Engineer: The target is glutathione S-transferase from Hyoscyamus muticus: MGMKLHGPAMSPAVMRVIATLKEKDLDFELVPVNMQAGDHKKEPFITLNPFGQVPAFEDGDLKLFESRAITQYIAHTYADKGNQLLANDPKKMAIMSVWMEVESQKFDPVASKLTFEIVIKPMLGMVTDDAAVAENEEKLGKVLDVYESRLKDSKYLGGDSFTLADLHHAPAMNYLMGTKVKSLFDSRPHVSAWCADILARPAWSKAIEYKQ

The starting minibinder is: MEEFKKFVKDSANLTDSQLDMHMEMLKNSEPLEDLASAFENGDLDKEEMEEEVDKLLEDALKIAEEMFVGSR

Predicted starting complex, target first:
Amino acid sequence: MGMKLHGPAMSPAVMRVIATLKEKDLDFELVPVNMQAGDHKKEPFITLNPFGQVPAFEDGDLKLFESRAITQYIAHTYADKGNQLLANDPKKMAIMSVWMEVESQKFDPVASKLTFEIVIKPMLGMVTDDAAVAENEEKLGKVLDVYESRLKDSKYLGGDSFTLADLHHAPAMNYLMGTKVKSLFDSRPHVSAWCADILARPAWSKAIEYKQ
Amino acid sequence: MEEFKKFVKDSANLTDSQLDMHMEMLKNSEPLEDLASAFENGDLDKEEMEEEVDKLLEDALKIAEEMFVGSR
């Protein structure tokens, strides 16, 4: 087994890489990282990611971190495997890159905060910060308005085909669909259909099995 | 260990499910093992144990935040 992915499957960033590997029909080893012991903050893990964050990834001698860089490496390097995740010409690739940046810079910060406050804190018996929820629900709504407009004219965010720009949303959307935040997606028909399309993919179903 | 888990549950007012989640997150961790030993040995009084339980659960929350918000 030449590919190793380091981190807990529950982490959205780790799931993003798992989903990419499953779309490409690639074998890999999921290596546990004992975050409770702080292993992600010390050697040997920090030789894989000097910022002490999961995931980290190895393909032979290559060592990478930043899940969104890892997914792009996989999609480019193993383009001849499994499903296509990249656009097929430079202009379409540029558009795909725009929406990948939108995901990481606009969508993820609000989606991850909502997941933490609404899903994770209650699982631990911790008190949800209702003001933070309200603020981030409003911000997410504005992001989804932009998505709704885009998806009226484009089947996927990057164009006619499913790409990494869509895939990168799946872990956060998976967590949020079990919460009141689902209504923000449901009230926007094209966003709703897009989310359902992504989460219905066989590769996603295989990826979420790793959470067990 | 069962008496210690009950103490944690009662101290933090957790459901069984929430307790199980904390124990799974802290599984095989040195802080959990150290505090369980302190409880069994009577090294700390009730108030001191409650403070240490609070710190333990706060650490679990910080780890969860890194896992879900701080992962990249």

Analyst: All structures and binding effects here come from a prediction model, not from laboratory measurement.

Engineer: What does L61→W + E66→W + R72→N do to the binder?

Analyst: Predicted affinity is lower, so the start remains the current lead. Binder positions 66 and 72 lose their salt bridges to target K41 and E66 respectively, and W61 leaves target F116 for L124. The lost charge pairs may matter, but no substitution is isolated.

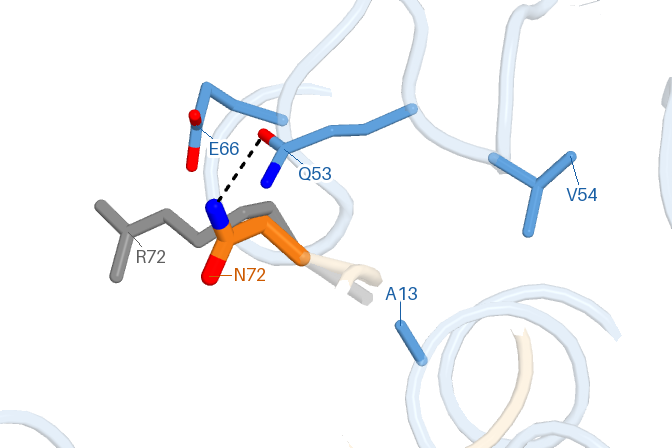
R72→N, old side chain gray and new orange, with target Q53, V54 and E66 in blue. Throughout, dashed lines are the polar contacts of just the one model drawn; the discussion ignores those that don't recur across predictions.

Engineer: And M25→T + F68→M + S71→Q?

Analyst: Computed binding is about level, and nothing is kept. M68 preserves the ring's contacts with target M10, I120 and Y175, though not P12. Q71 trades a hydrogen bond to target S11 for one to the V54 backbone, while the shorter T25 only grazes the target.

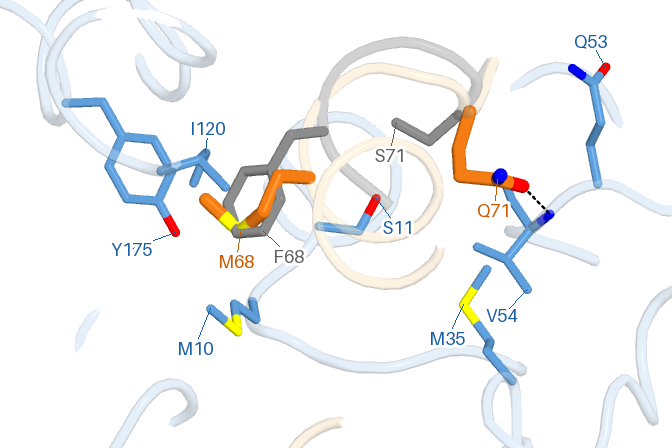
F68→M and S71→Q among target M10, S11, V54, I120 and Y175.

Engineer: What about M21→F + K27→A + D59→Y?

Analyst: This mutant is a better predicted binder and becomes the current lead. Y59 hydrogen-bonds to the backbone of target Q36, where aspartate had no lasting contact. F21 lies against target M123 and L124, as methionine did, and A27 hardly reaches the target. Tyrosine's longer reach plausibly helps, though the credit is shared.

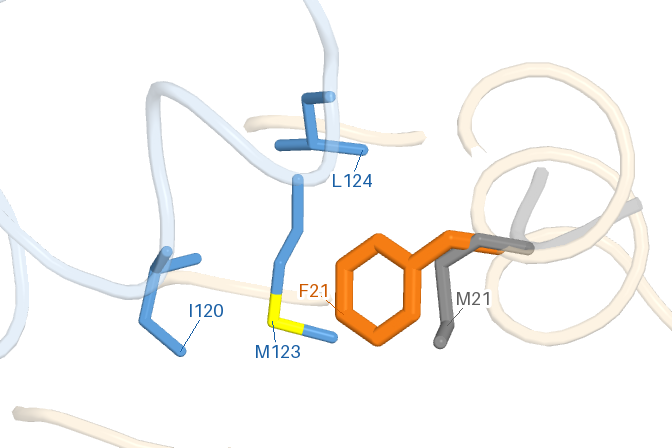
M21→F beside target I120, M123 and L124.

Engineer: How does Q18→V + I63→T + S71→F fare?

Analyst: Computed binding goes down sharply. V18 and F71 cannot make their predecessors' side-chain hydrogen bonds to the target backbone at P122 and A13, and binder G70 loses its bond to target Q53. T63 still meets target Q36, so I suspect the lost polar anchors or the bulk at 71.

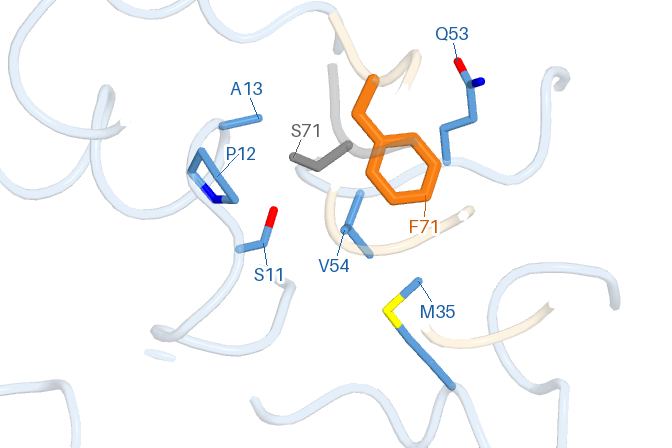
S71→F with target A13, M35, Q53 and V54.

Engineer: What happens with N28→L + S71→Q + R72→N?

Analyst: It is expected to be a weaker binder. L28 reaches target Q36, but Q71 shifts from target A13 and V54 toward R68 and S104, and neutral N72 gives up the salt bridge to target E66. Both mutants carrying R72→N have fallen, suggesting that the charge is useful.

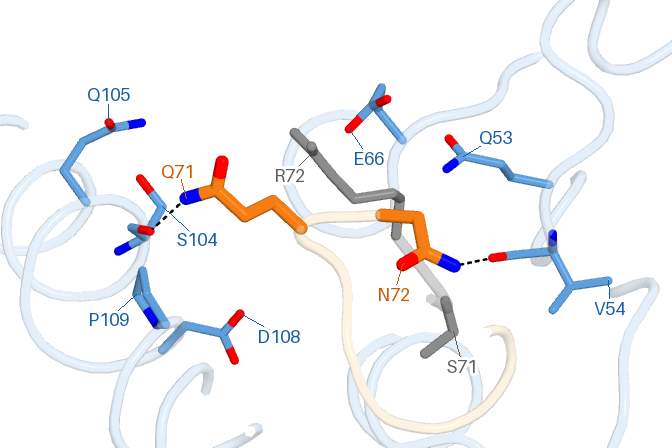
R72→N and S71→Q near target Q53, V54, E66 and S104.

Engineer: And H22→N + M25→F + M67→I?

Analyst: Predicted affinity is higher, and all three join the current lead. N22 retains histidine's hydrogen bond to the target L124 backbone. F25 settles against target M10 and bonds through its backbone to Q36, where methionine was only loosely engaged. Branched I67 keeps target P8, M10 and M35 and also rests against S11. A closer nonpolar fit may explain the gain.

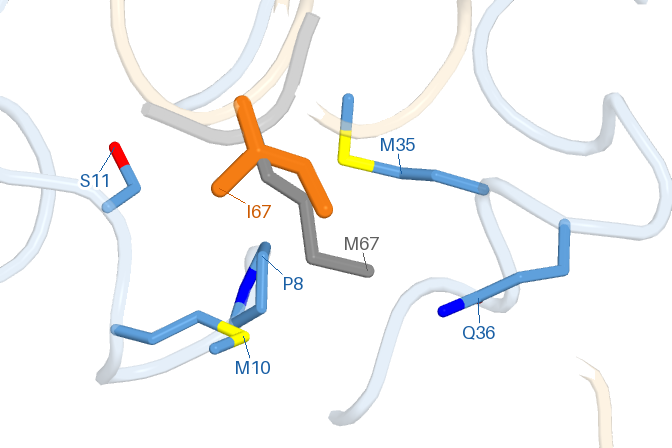
M67→I amid target P8, M10, S11 and M35.

Engineer: What comes of Y59→F + S71→G?

Analyst: Predicted affinity hardly moves, so the current lead stays. Removing both hydroxyls costs the hydrogen bonds to target Q36 and S11, although F59 still leans on Q36. Neither bond appears essential.

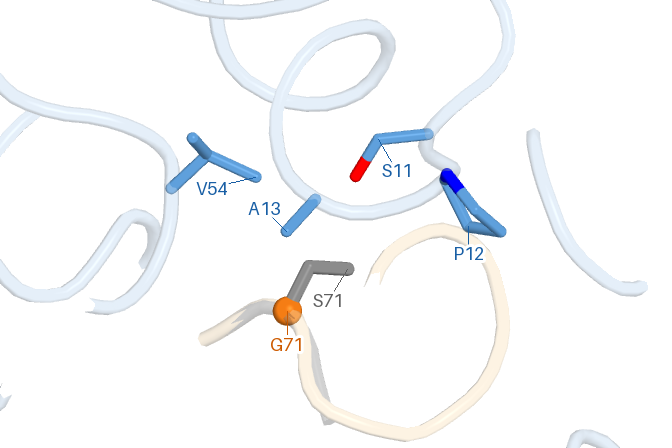
S71→G beside target S11, A13 and V54.

Engineer: And F21→M + P31→E + S71→A?

Analyst: It is a comparable predicted binder and is not adopted. M21 holds target M123 but releases L124, which binder F25 now covers. E31 only brushes target Q36. A71 still touches target V54 without bonding to S11, so small residues seem tolerated there.

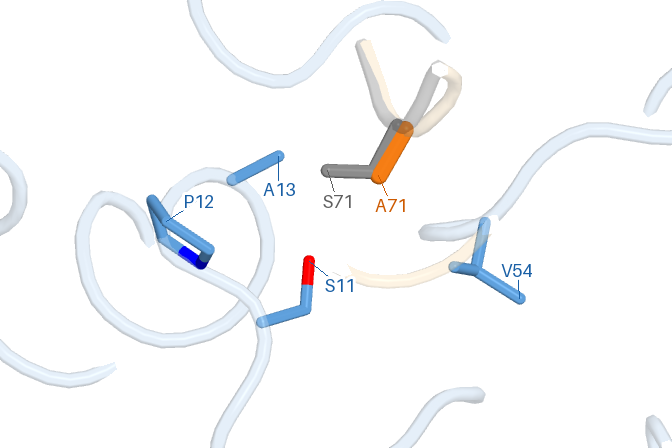
S71→A beside target S11, A13 and V54.

Engineer: How about L57→M + E65→Y + E66→W?

Analyst: Computed binding is essentially unchanged, as is the current lead. M57 reaches target M126, Y65 stays on target F116, and W66 replaces a hydrogen bond to target H40 with packing against H40 and K41. The extra nonpolar surface brings no evident net benefit.

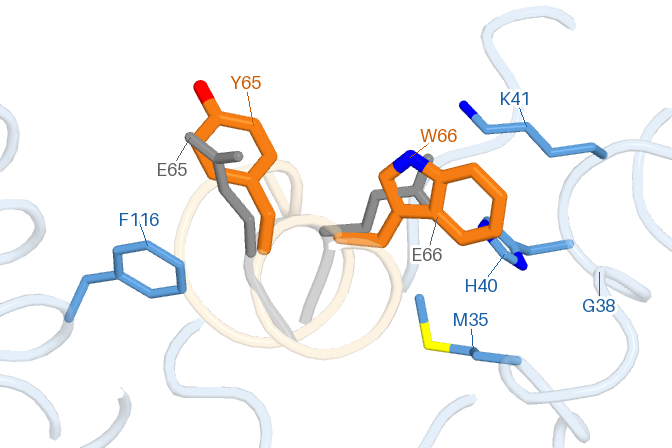
E66→W and E65→Y with target H40, K41 and F116.

Engineer: What does N22→H + D45→T give?

Analyst: The pair is predicted to destabilize the complex. H22 bonds to the target L124 backbone just as asparagine does, and binder position 45 has no stable target contact either way. Elsewhere, binder I67 and R72 lose packing against target P8 and Q53, but the local contacts don't explain the drop.

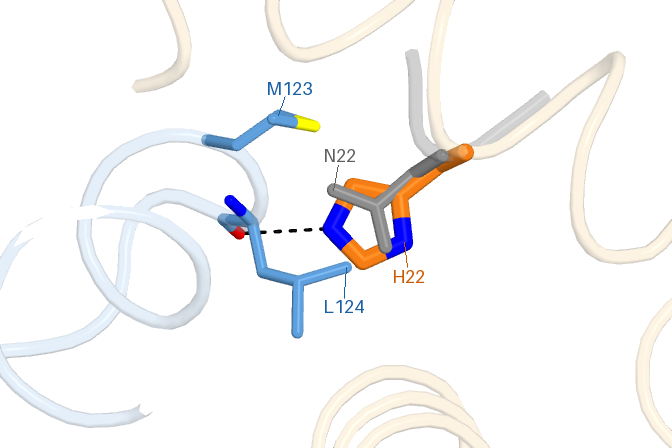
N22→H next to target M123 and L124.

Engineer: And N22→H + Y59→K?

Analyst: This is a poorer predicted binder. H22 again keeps its bond, while K59 loses both of tyrosine's contacts with target Q36, the hydrogen bond and the packing. Losing the ring may hurt, though two declines sharing N22→H also hint that asparagine fits better.

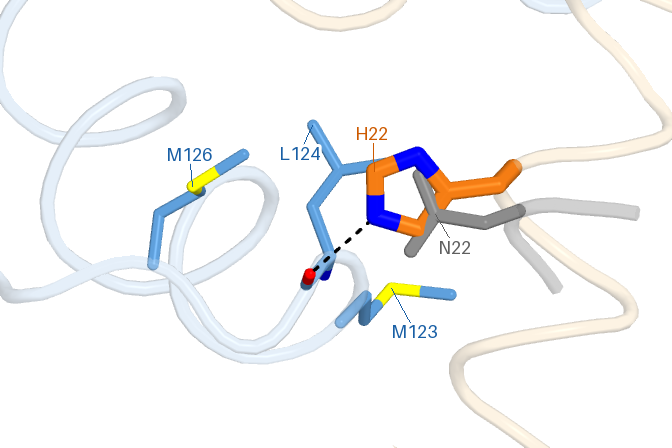
N22→H with target M123, L124 and M126.

Engineer: What about F25→M + G42→P + G70→D?

Analyst: Expected binding is much the same, and none is carried forward. M25 still contacts target M10, and P42 makes no lasting target contact. D70 keeps glycine's hydrogen bond to target Q53, which uses the binder's backbone and so needs no particular side chain.

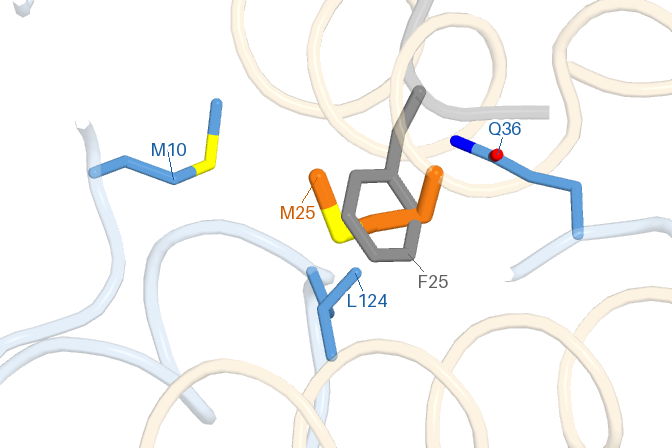
F25→M near target M10, Q36 and L124.

Engineer: How does I63→F + E65→M + S71→Q do?

Analyst: Computed binding goes down. F63 stays on target M35 and Q36, and M65 on target F116, but Q71 abandons target S11 and V54 for P12 and A13. Glutamine may fit awkwardly, yet it also appeared in a neutral mutant, so the cause is uncertain.

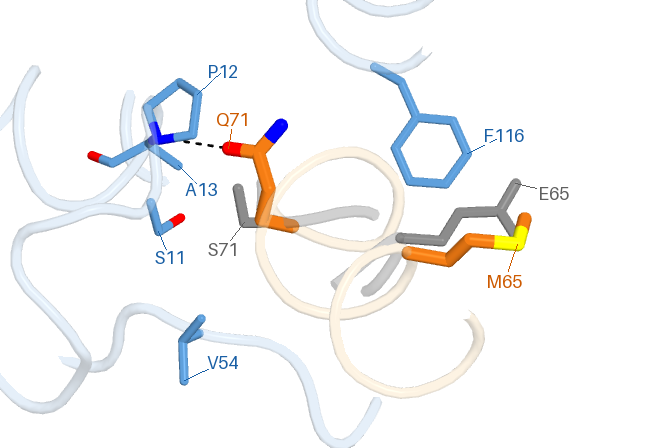
S71→Q and E65→M with target S11, P12, A13 and F116.

Engineer: And F25→M + N28→G?

Analyst: These are predicted to stabilize the complex, and both enter the current lead. M25 keeps target M10, the backbone bond to target Q36 passes to binder E24, and binder Q18 gains packing on target M123 and L124. G28 has no steady target contact. Since F25→M was neutral in other company, glycine may help by relaxing the loop, but that is an inference.

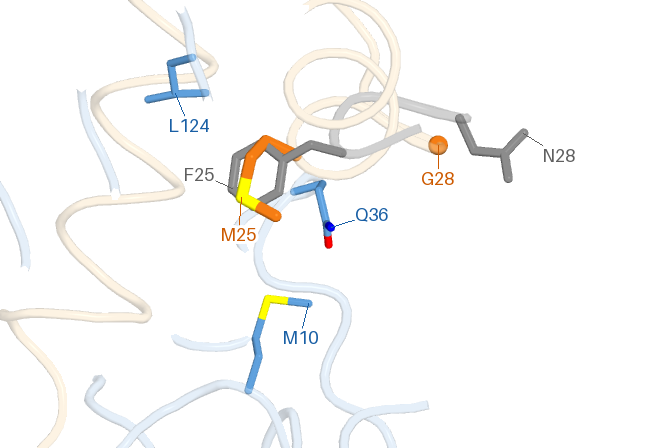
F25→M and N28→G with target M10, Q36 and L124.

Engineer: What happens with L14→T + N22→Y + M25→W?

Analyst: Predicted affinity is far lower. Y22 loses the hydrogen bond to the target L124 backbone, W25 moves from target M10 to L124, and binder Q18 loses its packing along target M123 to G125. T14 remains peripheral. Two larger rings may crowd this patch.

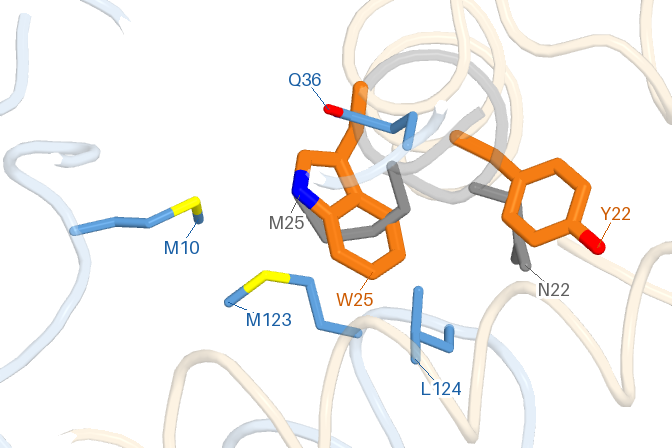
M25→W and N22→Y with target M10, Q36, M123 and L124.

Engineer: Which design comes out best overall?

Analyst: The current lead, expected to be a far stronger binder than the start, with a confidently modelled interface. It carries M21→F + H22→N + K27→A + N28→G + D59→Y + M67→I, with position 25 back at methionine: MEEFKKFVKDSANLTDSQLDFNMEMLAGSEPLEDLASAFENGDLDKEEMEEEVDKLLEYALKIAEEIFVGSR

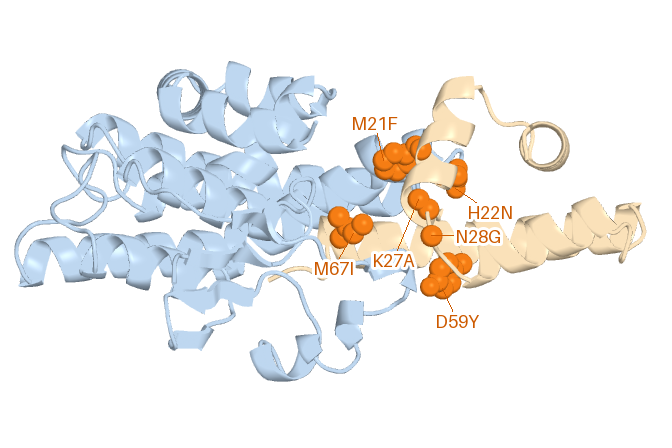
The final complex, target pale blue and binder pale orange, with side chains that differ from the start as orange spheres.

Engineer: So what does this target want from a binder?

Analyst: The predictions favor nonpolar packing bordered by hydrogen bonds to the target's backbone. On the binder's second helix, that means amides at 18 and 22 for target P122 and L124, and phenylalanine or methionine at 21 and 25 for target M123 and M10. On the fourth helix, they favor an aromatic at 59 beside target Q36, L61 and V69 against target F116, and hydrophobic residues at 67 and 68 around target M10. The tail does best with a small residue at 71 and arginine at 72, paired with target E66. Glycine at binder position 28 may also help.

They disfavor valine at 18, rings at 22, tryptophan at 25, lysine at 59, phenylalanine at 71 and asparagine at 72. Because the substitutions came in groups, each individual preference remains an inference.